The target is an Fe/B12 periplasmic-binding domain-containing protein.

Target sequence: MPAHRLPLSLATVLGLAGAALADPITLTDQAGRTVTLPKAAERIASIPIPMASTIIAMDGGTGKLVGMNPTAKSAIVEGVLGKIFPEAKDIPSDITAPNFIPNVEELAATNPELVIQWADYGADLVDPISNAGLNVALISYGTEEKTRYYHEMVATAMGKPERAAAINGWRDTVAKEMAEKAKAIAPDKRPKVLYLGRAMENLTASGNKGNYNAWYIDLVGGVNASASVEGNGTTISPEQIAEWNPDVILLNSFEAKLGIDRIYSDPILSLTKAAQEKKVYKLPLGGYRWDPPSQESPLTWMWLANLLHPDVFHYDLRAEMKKAYKALYNYDLGDDDIDGILWTQMQGDATNYAQFKAK

Starting minibinder: DDEFSEEELDLVEDLFFMDDEQTLQVMRVFIRLAAINKKLGKRLLKFYENIPPDEIEELLSALLRALDDDGDDDALAAIFDRFE

Co-folded model of the target and the binder:
């Protein structure tokens, strides 16, 4: 009698299946590859430097980050995220060489359900991971569009698509508001802004093409002072900078020892309009650097918008930072933390910087 | 025999923020050179910061050809010597 055995077996299987709701997750990575996970990843290893803090923001903690790039770990442990998440010091970082080639044995030892790696730099970065039987998703970096994409991809991979929707929605809302307000700024009222990607030993500047700094300078109603440069990271002379005569100089956050005195102590750079008007600012260092795309980028845009056009943009940056850090990291950001991120001790006396002081 | 300096690692990090073809190729060559010999990778970073974009293109093309031909450390170093 097959019917009475079949209903019992089917009822038992259906009862057990009804308790398991994990569905496979399918991603399209930024190299166009299909990546299939049997369920949401609880263990993610991250080789690209910016991705460790991104994964922390998408999760709201460090619990899913089982390995990270050693440069990313140093930045996190020594920065504000190391205060927020002191356990980050215990996350393995020997999973990759400085050139991002995976240390496959150490990577596999973290028991990752997903590995994040660079899309654009060849099979030597990818094939060792795949050949070890590990799931790998590839990312591309450097533009707002690429950033919003890997936010969605990583959040989906960890079963938290609403995190990316909230973060990307925030980015979209702020960018649209700024673009609309900037329409009222006449072209001759848009300051010339020079971003120095290197400034200690060499001075480097970039043109507009493929440059994220040029993109957000434009967004907030500035003009890239070095737009005539062909390419990115081009060495320039102090005399060229004097010829451009920027209204504002932005110093990179990548050179840890770089401060605003680099400009004021130079016999040529100190004569620029930016230096004479005290409009020299180092980019903040939050949960990641504010120069490049990060999970915190709208704070970068608000910071610069308020500096360039304090009569148009009136963001309460300290309140926005507190709100963002609660949402991203579940952390009540303190006033001393904000002062550290904004370099207030070094540059609090710069033009238009008083608006960022604690009340 | 030396680890990458903080300044060298900062430059490597900075190069990922540039979405242009030359920077992409600099990083591809750097990754391959550093896998063979860390000193060669460091040398590329130094040249990138100090020579004009047209000379970078010539250097990268020569390095890629040598890498594709399984060139050794001496062959790769000789290519850099031509650009000094």
């Amino acid at each position: 009698m097959p019917a009475h055995r079949l209903p019992l077996s089917l009822a038992t299987v259906l009862g057990l299946a009804g308790a398991a709701l994990a569905d496979p997750i399918t991603l399209t990575d930024q190299a166009g590859r299909t990546v299939t996970l049997p369920k949401a990843a609880e263990r993610i290893a991250s080789i690209p430097i910016p991705m460790a803090s991104t994964i922390i923001a998408m999760d709201g903690g460090t619990g899913k980050l089982v390995g990270m790039n050693p440069t990313a770990k140093s930045a996190i442990v020594e920065g504000v995220l190391g205060k927020i998440f002191p356990e980050a010091k215990d996350i393995p970082s020997d999973i990759t060489a400085p050139n991002f080639i995976p240390n496959v044995e150490e990577l596999a030892a973290t028991n990752p359900e997903l590995v994040i790696q660079w899309a654009d730099y060849g099979a030597d970065l990818v094939d060792p991971i795949s050949n070890a039987g590990l799931n790998v998703a590839l990312i591309s970096y450097g533009t707002e569009e690429k950033t919003r994409y890997y936010h969605e991809m990583v959040a989906t991979a960890m079963g938290k698509p609403e995190r990316a929707a909230a973060i990307n929605g925030w980015r979209d809302t702020v960018a649209k508001e700024m673009a609309e307000k900037a329409k009222a700024i006449a072209p001759d009222k848009r300051p010339k802004v020079l971003y120095l990607g290197r400034a200690m030993e060499n001075l480097t500047a970039s043109g507009n093409k493929g440059n994220y700094n040029a993109w957000y300078i434009d967004l907030v109603g500035g003009v890239n002072a070095s737009a005539s440069v062909e390419g990115n990271g081009t060495t320039i002379s102090p005399e060229q900078i004097a010829e451009w005569n920027p209204d504002v100089i932005l110093l990179n956050s990548f050179e840890a020892k770089l401060g605003i005195d680099r400009i004021y102590s130079d016999p040529i750079l100190s004569l620029t309009k930016a230096a004479q008007e005290k409009k020299v600012y180092k980019l903040p260092l939050g949960g990641y650097r504010w120069d490049p795309p990060s999970q915190e980028s709208p704070l970068t845009w608000m910071w610069l918008a308020n500096l360039l056009h304090p009569d148009v943009f009136h963001y309460d940056l300290r309140a926005e930072m507190k709100k963002a850090y609660k949402a991203l990291y579940n952390y009540d950001l303190g006033d001393d933390d904000i002062d550290g991120i904004l370099w207030t001790q070094m540059q609090g006396d710069a033009t238009n910087y008083a608006q960022f002081k604690a009340k | 025999d030396d680890e990458f300096s903080e300044e060298e690692l900062d430059l490597v990090e900075d190069l990922f923020f540039m979405d242009d073809e030359q920077t992409l190729q600099v990083m591809r060559v750097f990754i391959r050179l550093a896998a063979i010999n860390k000193k060669l990778g460091k040398r590329l970073l130094k040249f990138y910061e100090n020579i004009p974009p047209d000379e970078i293109e010539e250097l990268l093309s020569a390095l890629l050809r040598a890498l594709d031909d399984d060139g050794d450390d001496d062959a790769l170093a000789a290519i850099f010597d031509r650009f000094e």

Every structure and effect described here comes from computational prediction rather than measurement.

Problem: Is predicted binding to the target preserved, improved, or reduced following F16W in the binder?

Solution: Reduced. The change enlarges an aromatic side chain in helix 1. Neither version has a reliable placement on the target, so contacts cannot explain the loss.

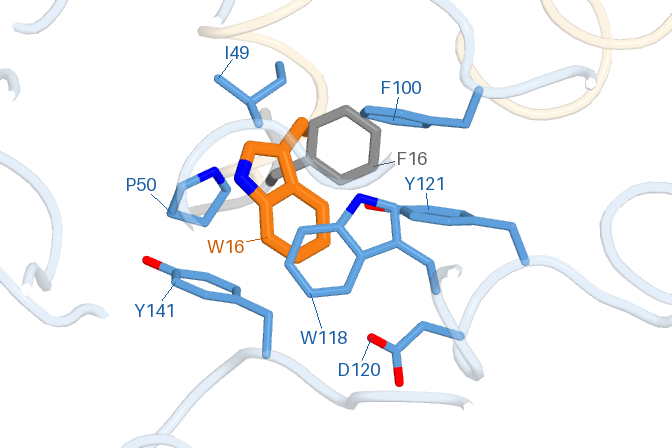
F16W near the target's Ile49, Phe100 and Trp118, with the old side chain gray, the new one orange and target residues blue. In every panel, a dashed line is a polar contact in that particular model; the text goes by what most predictions agree on, which may be fewer bonds.

Problem: Should R32Y be considered a predicted downgrade from the parent sequence, the best design so far?

Solution: Yes, a downgrade. Helix 2 trades a positive charge for an aromatic ring, and the binder's position remains too uncertain to interpret.

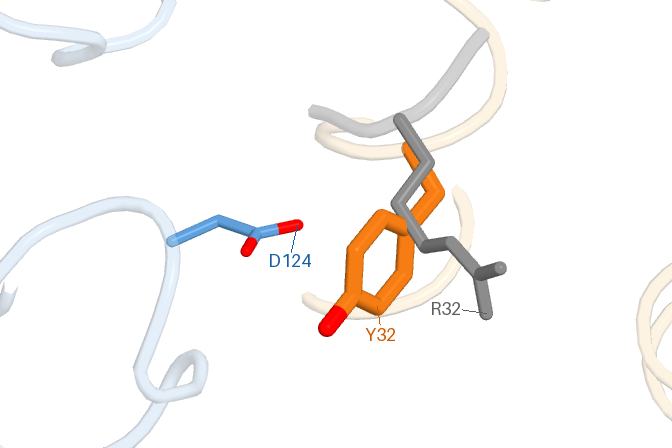
R32Y with the target's Asp124.

Problem: Does Y48W represent an improvement in predicted binding?

Solution: No, a regression. A larger ring in helix 3 still yields no dependable complex to offer an explanation. The starting sequence remains the parent.

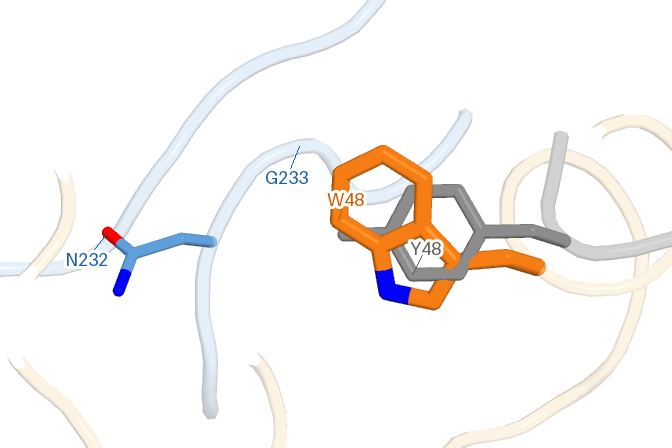
Y48W with the target's Asn232 and Gly233.

Problem: Does I56R help or hurt in the prediction?

Solution: It helps, and the change is kept. The binder now has a credible placement, with Arg56 in helix 4 hydrogen bonding to the target's Thr234 and the backbone of Asn232 and Gly233. Arginine offers reach and hydrogen bond donors that isoleucine lacks, which probably helps anchor it.

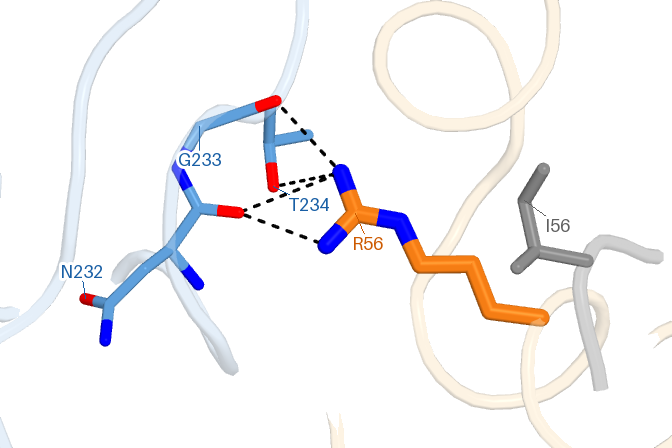
I56R with the target's Asn232, Gly233 and Thr234.

Problem: How does M18Q alter the modelled interaction between binder and target?

Solution: The interaction is enhanced, and Gln18 joins the parent sequence. In a binder loop, Met18 rests against the target's Asn211 and Asn232. Glutamine keeps the Asn232 contact and hydrogen bonds to Asn211, suggesting that an amide better suits these polar neighbors. The binder's Asp10 also gains a salt bridge to the target's Arg289.

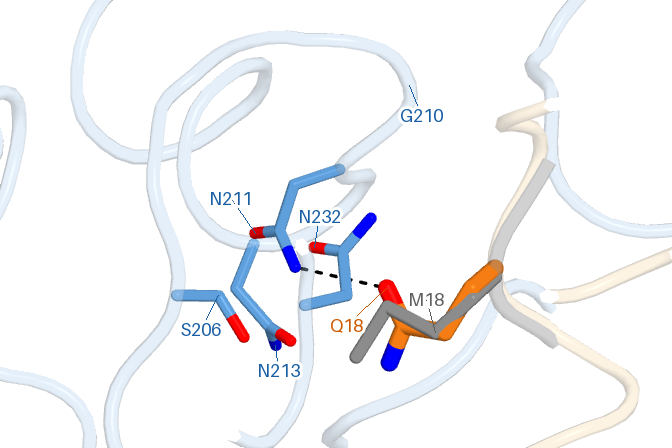
M18Q with the target's Asn211 and Asn232.

Problem: Is predicted binding preserved, improved, or reduced following M27E?

Solution: Sharply reduced. Met27 in helix 2 lies against the target's Tyr121, while the glutamate variant cannot be placed reliably. A negative charge is probably a poor substitute for a nonpolar contact with that ring.

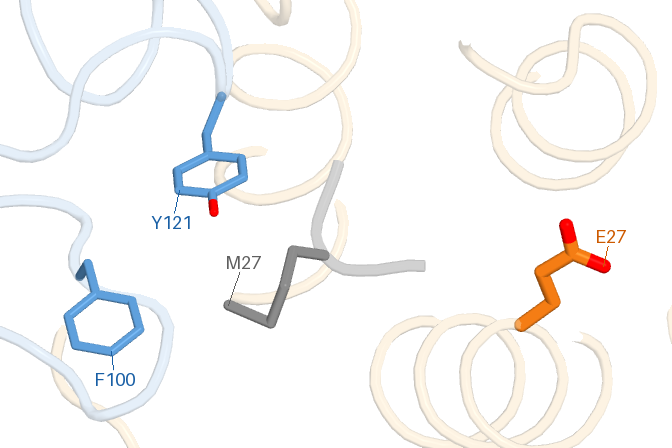
M27E overlaid on the parent's pose, with the target's Phe100 and Tyr121.

Problem: Should F17L be considered a predicted downgrade from the parent sequence?

Solution: Yes, a downgrade. Phe17 in helix 1 nestles among the target's Tyr141, Asn213, Phe254, Pro292 and Pro293. Leucine loses Asn213 and Pro293, so this pocket seems to need the breadth of a ring as well as hydrophobicity.

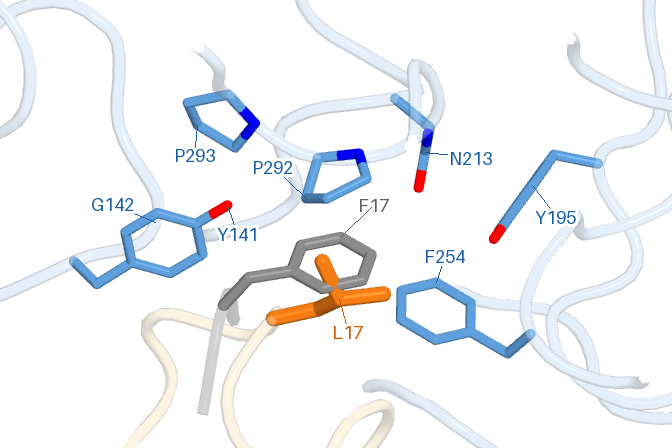
F17L with the target's Tyr141, Asn213, Phe254, Pro292 and Pro293.

Problem: Does D14F represent an improvement in predicted binding?

Solution: Yes, an improvement, and it carries forward. Asp14 in helix 1 only grazes the target's Phe254. Phenylalanine packs against that residue, Gly197 and Gly233, plausibly using the room that glycines leave. The binder's Glu7 also gains a backbone hydrogen bond with the target's Arg198 and escapes the like charge of Glu201. The gain comes despite losing the Asp10 salt bridge and Phe17's contact with the target's Pro293.

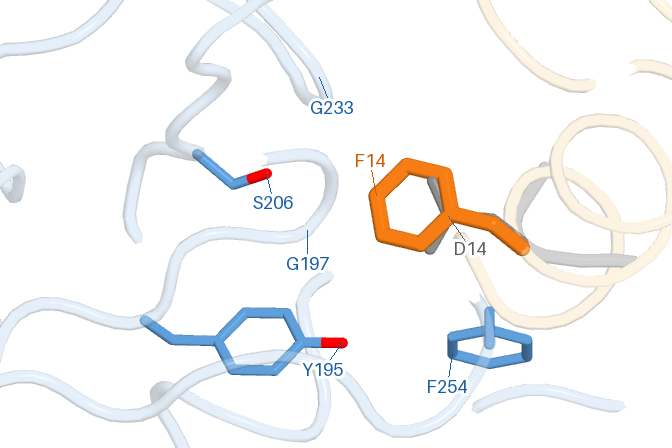
D14F with the target's Gly197, Gly233 and Phe254.

Problem: Does L11Q help or hurt in the prediction?

Solution: It helps, and is retained. Both side chains lean from helix 1 onto the target's Arg198, so the local contact does not explain the gain. Elsewhere, the binder's Leu9, Asp19 and Ile31 pick up the target's Pro98, Gly142 and Ile101, respectively, while Glu7 loses its backbone hydrogen bond and Phe14 leaves the target's Gly233.

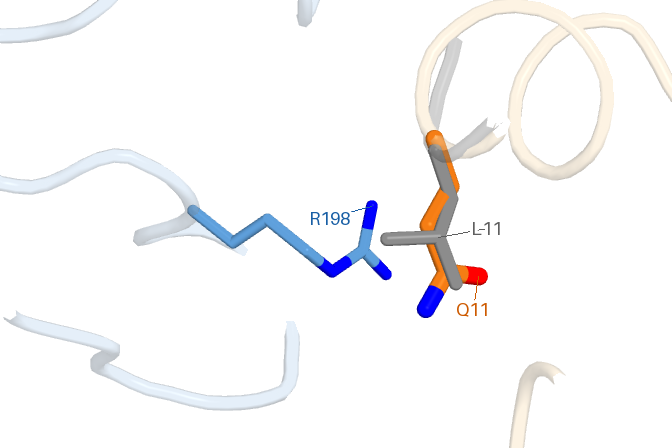
L11Q with the target's Arg198.

Problem: How does I31V alter the modelled interaction?

Solution: The interaction is greatly diminished. Ile31 in helix 2 sits against the target's Ile101, Tyr121 and Leu125, with a backbone hydrogen bond to Asn99. With valine, the binder's placement becomes uncertain. Being one carbon shorter, it may fail to fill this hydrophobic patch.

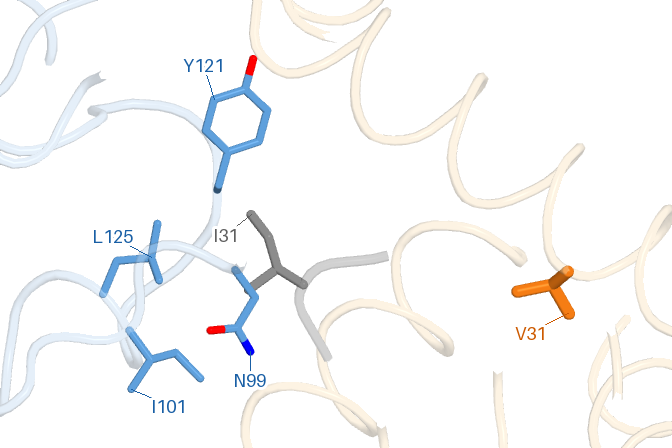
I31V overlaid on the parent's pose, with the target's Asn99, Ile101, Tyr121 and Leu125.

Problem: Is predicted binding preserved, improved, or reduced following R56E?

Solution: Severely reduced, with no trustworthy complex remaining. Glutamate cannot donate hydrogen bonds as Arg56 can around the target's Asn232, Gly233 and Thr234. Isoleucine cannot either, which supports the idea that this position needs a donor.

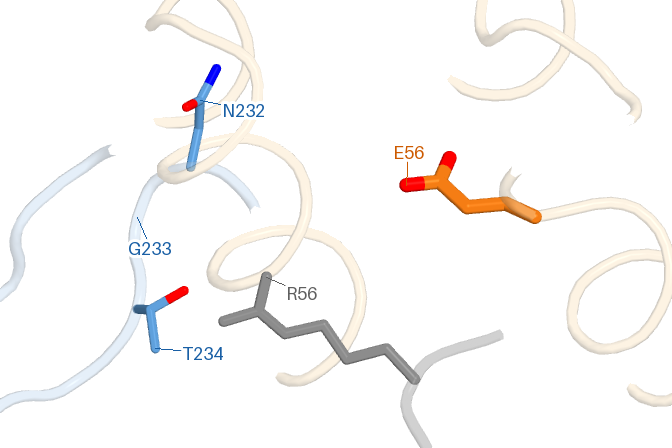
R56E overlaid on the parent's pose, with the target's Asn232, Gly233 and Thr234.

Problem: Should E49L be considered a predicted downgrade from the parent sequence?

Solution: Yes, a large downgrade. Glu49 in helix 3 forms a salt bridge with the target's Arg198, hydrogen bonds to Asn202, touches Thr204 and makes backbone hydrogen bonds with Thr235. Leucine merely brushes them all. The binder's Asn50, Pro53 and Arg56 also lose contacts, suggesting that the carboxylate holds this whole region in place.

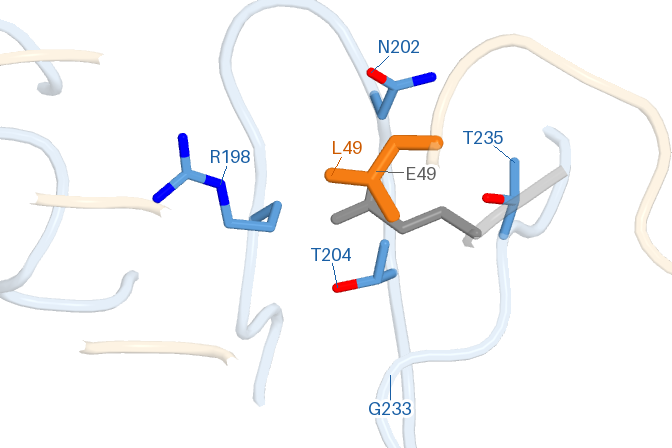
E49L with the target's Arg198, Asn202, Thr204 and Thr235.

Problem: Does N50Q represent an improvement in predicted binding?

Solution: No, a steep regression. Asn50 in helix 3 hydrogen bonds to the target's Thr235, which glutamine hardly touches. The extra carbon likely puts the same amide out of position. The binder's Glu13 also stops packing against the target's Arg289.

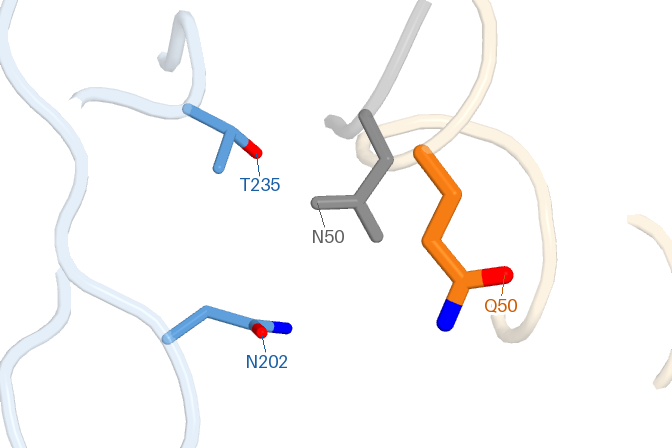
N50Q with the target's Asn202 and Thr235.

Problem: Does F16I help or hurt in the prediction?

Solution: It helps, and enters the parent sequence. Phe16 in helix 1 contacts the target's Phe100, Trp118 and Tyr121, and isoleucine exchanges Tyr121 for Ile49. The binder's Met27 gains the target's Phe100, Gln18 regains its hydrogen bond to Asn211, and Phe14 shifts from Phe254 to Gly233, while the binder's Leu24 loses Tyr121. A compact side chain may seat better here, which would fit the earlier, less certain tryptophan result.

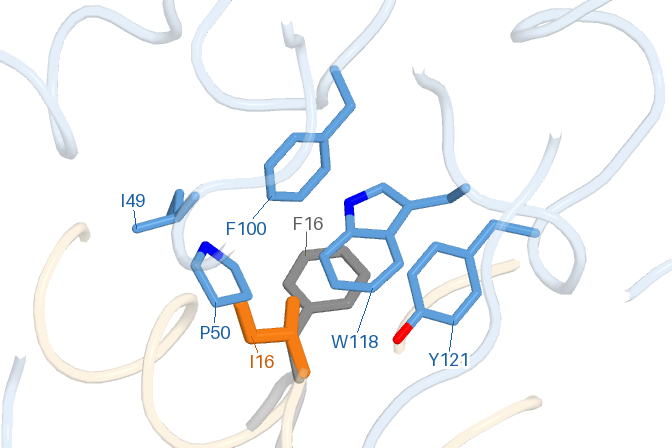
F16I with the target's Ile49, Phe100, Trp118 and Tyr121.

Problem: How does I31V alter the modelled interaction with Ile16 now in the binder?

Solution: The interaction is again greatly diminished. Ile31 packs against the target's Asn99, Ile101, Tyr121 and Leu125, and the valine variant has no reliable placement. The repeat strengthens the case that isoleucine's full length matters.

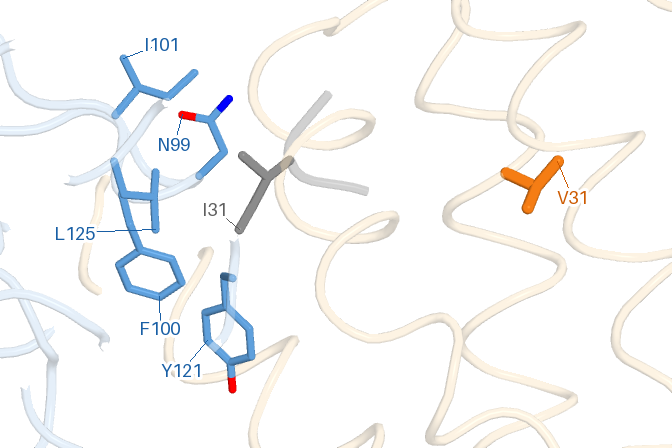
I31V overlaid on the parent's pose, with the target's Asn99, Ile101, Tyr121 and Leu125.

Problem: Is predicted binding preserved, improved, or reduced following N50R?

Solution: Heavily reduced. Asn50 hydrogen bonds to the target's Thr235, whereas arginine leaves the whole complex in doubt. Like glutamine, it is probably too long for this spot.

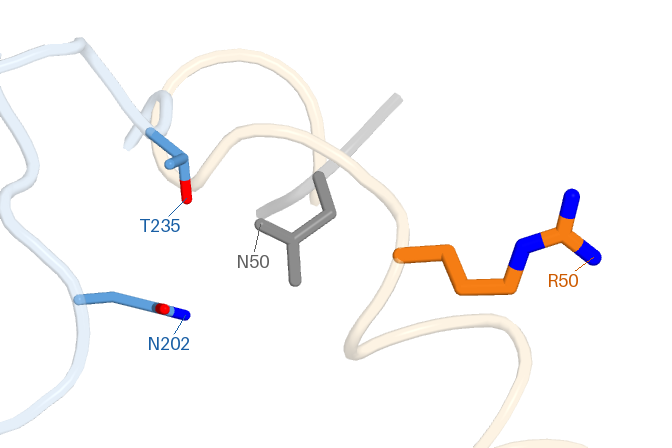
N50R overlaid on the parent's pose, with the target's Asn202 and Thr235.

The best design combines L11Q, D14F, F16I, M18Q and I56R. It is predicted to bind far better than the start, with a confidently modelled interface.

Final sequence: DDEFSEEELDQVEFLIFQDDEQTLQVMRVFIRLAAINKKLGKRLLKFYENIPPDEREELLSALLRALDDDGDDDALAAIFDRFE

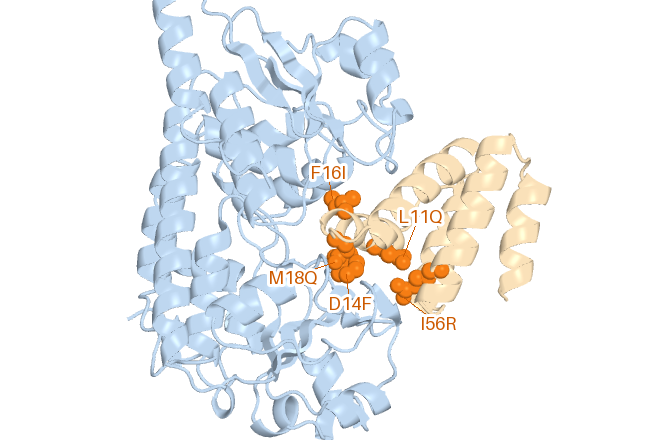
The final complex, with the target pale blue, the binder pale orange and side chains that differ from the start as orange spheres.

Against this target, the predictions favor closely fitted nonpolar side chains in helices 1 and 2. That means aromatic rings at binder position 14, over the target's Gly197 and Gly233, and at 17, by Tyr141 and Phe254. It also means a compact isoleucine at 16 against the target's Ile49, Phe100 and Trp118, with methionine at 27 and isoleucine at 31 around Tyr121.

Elsewhere they favor polar partners: glutamine at 18 for the target's Asn211, glutamate at 49 for Arg198, a short amide at 50 for Thr235, and arginine at 56 for Thr234. Glutamine is preferred to leucine at 11, for unclear reasons. They disfavor shrinking positions 17 or 31, lengthening 50, making 49 hydrophobic, and putting a negative charge at 14, 27 or 56.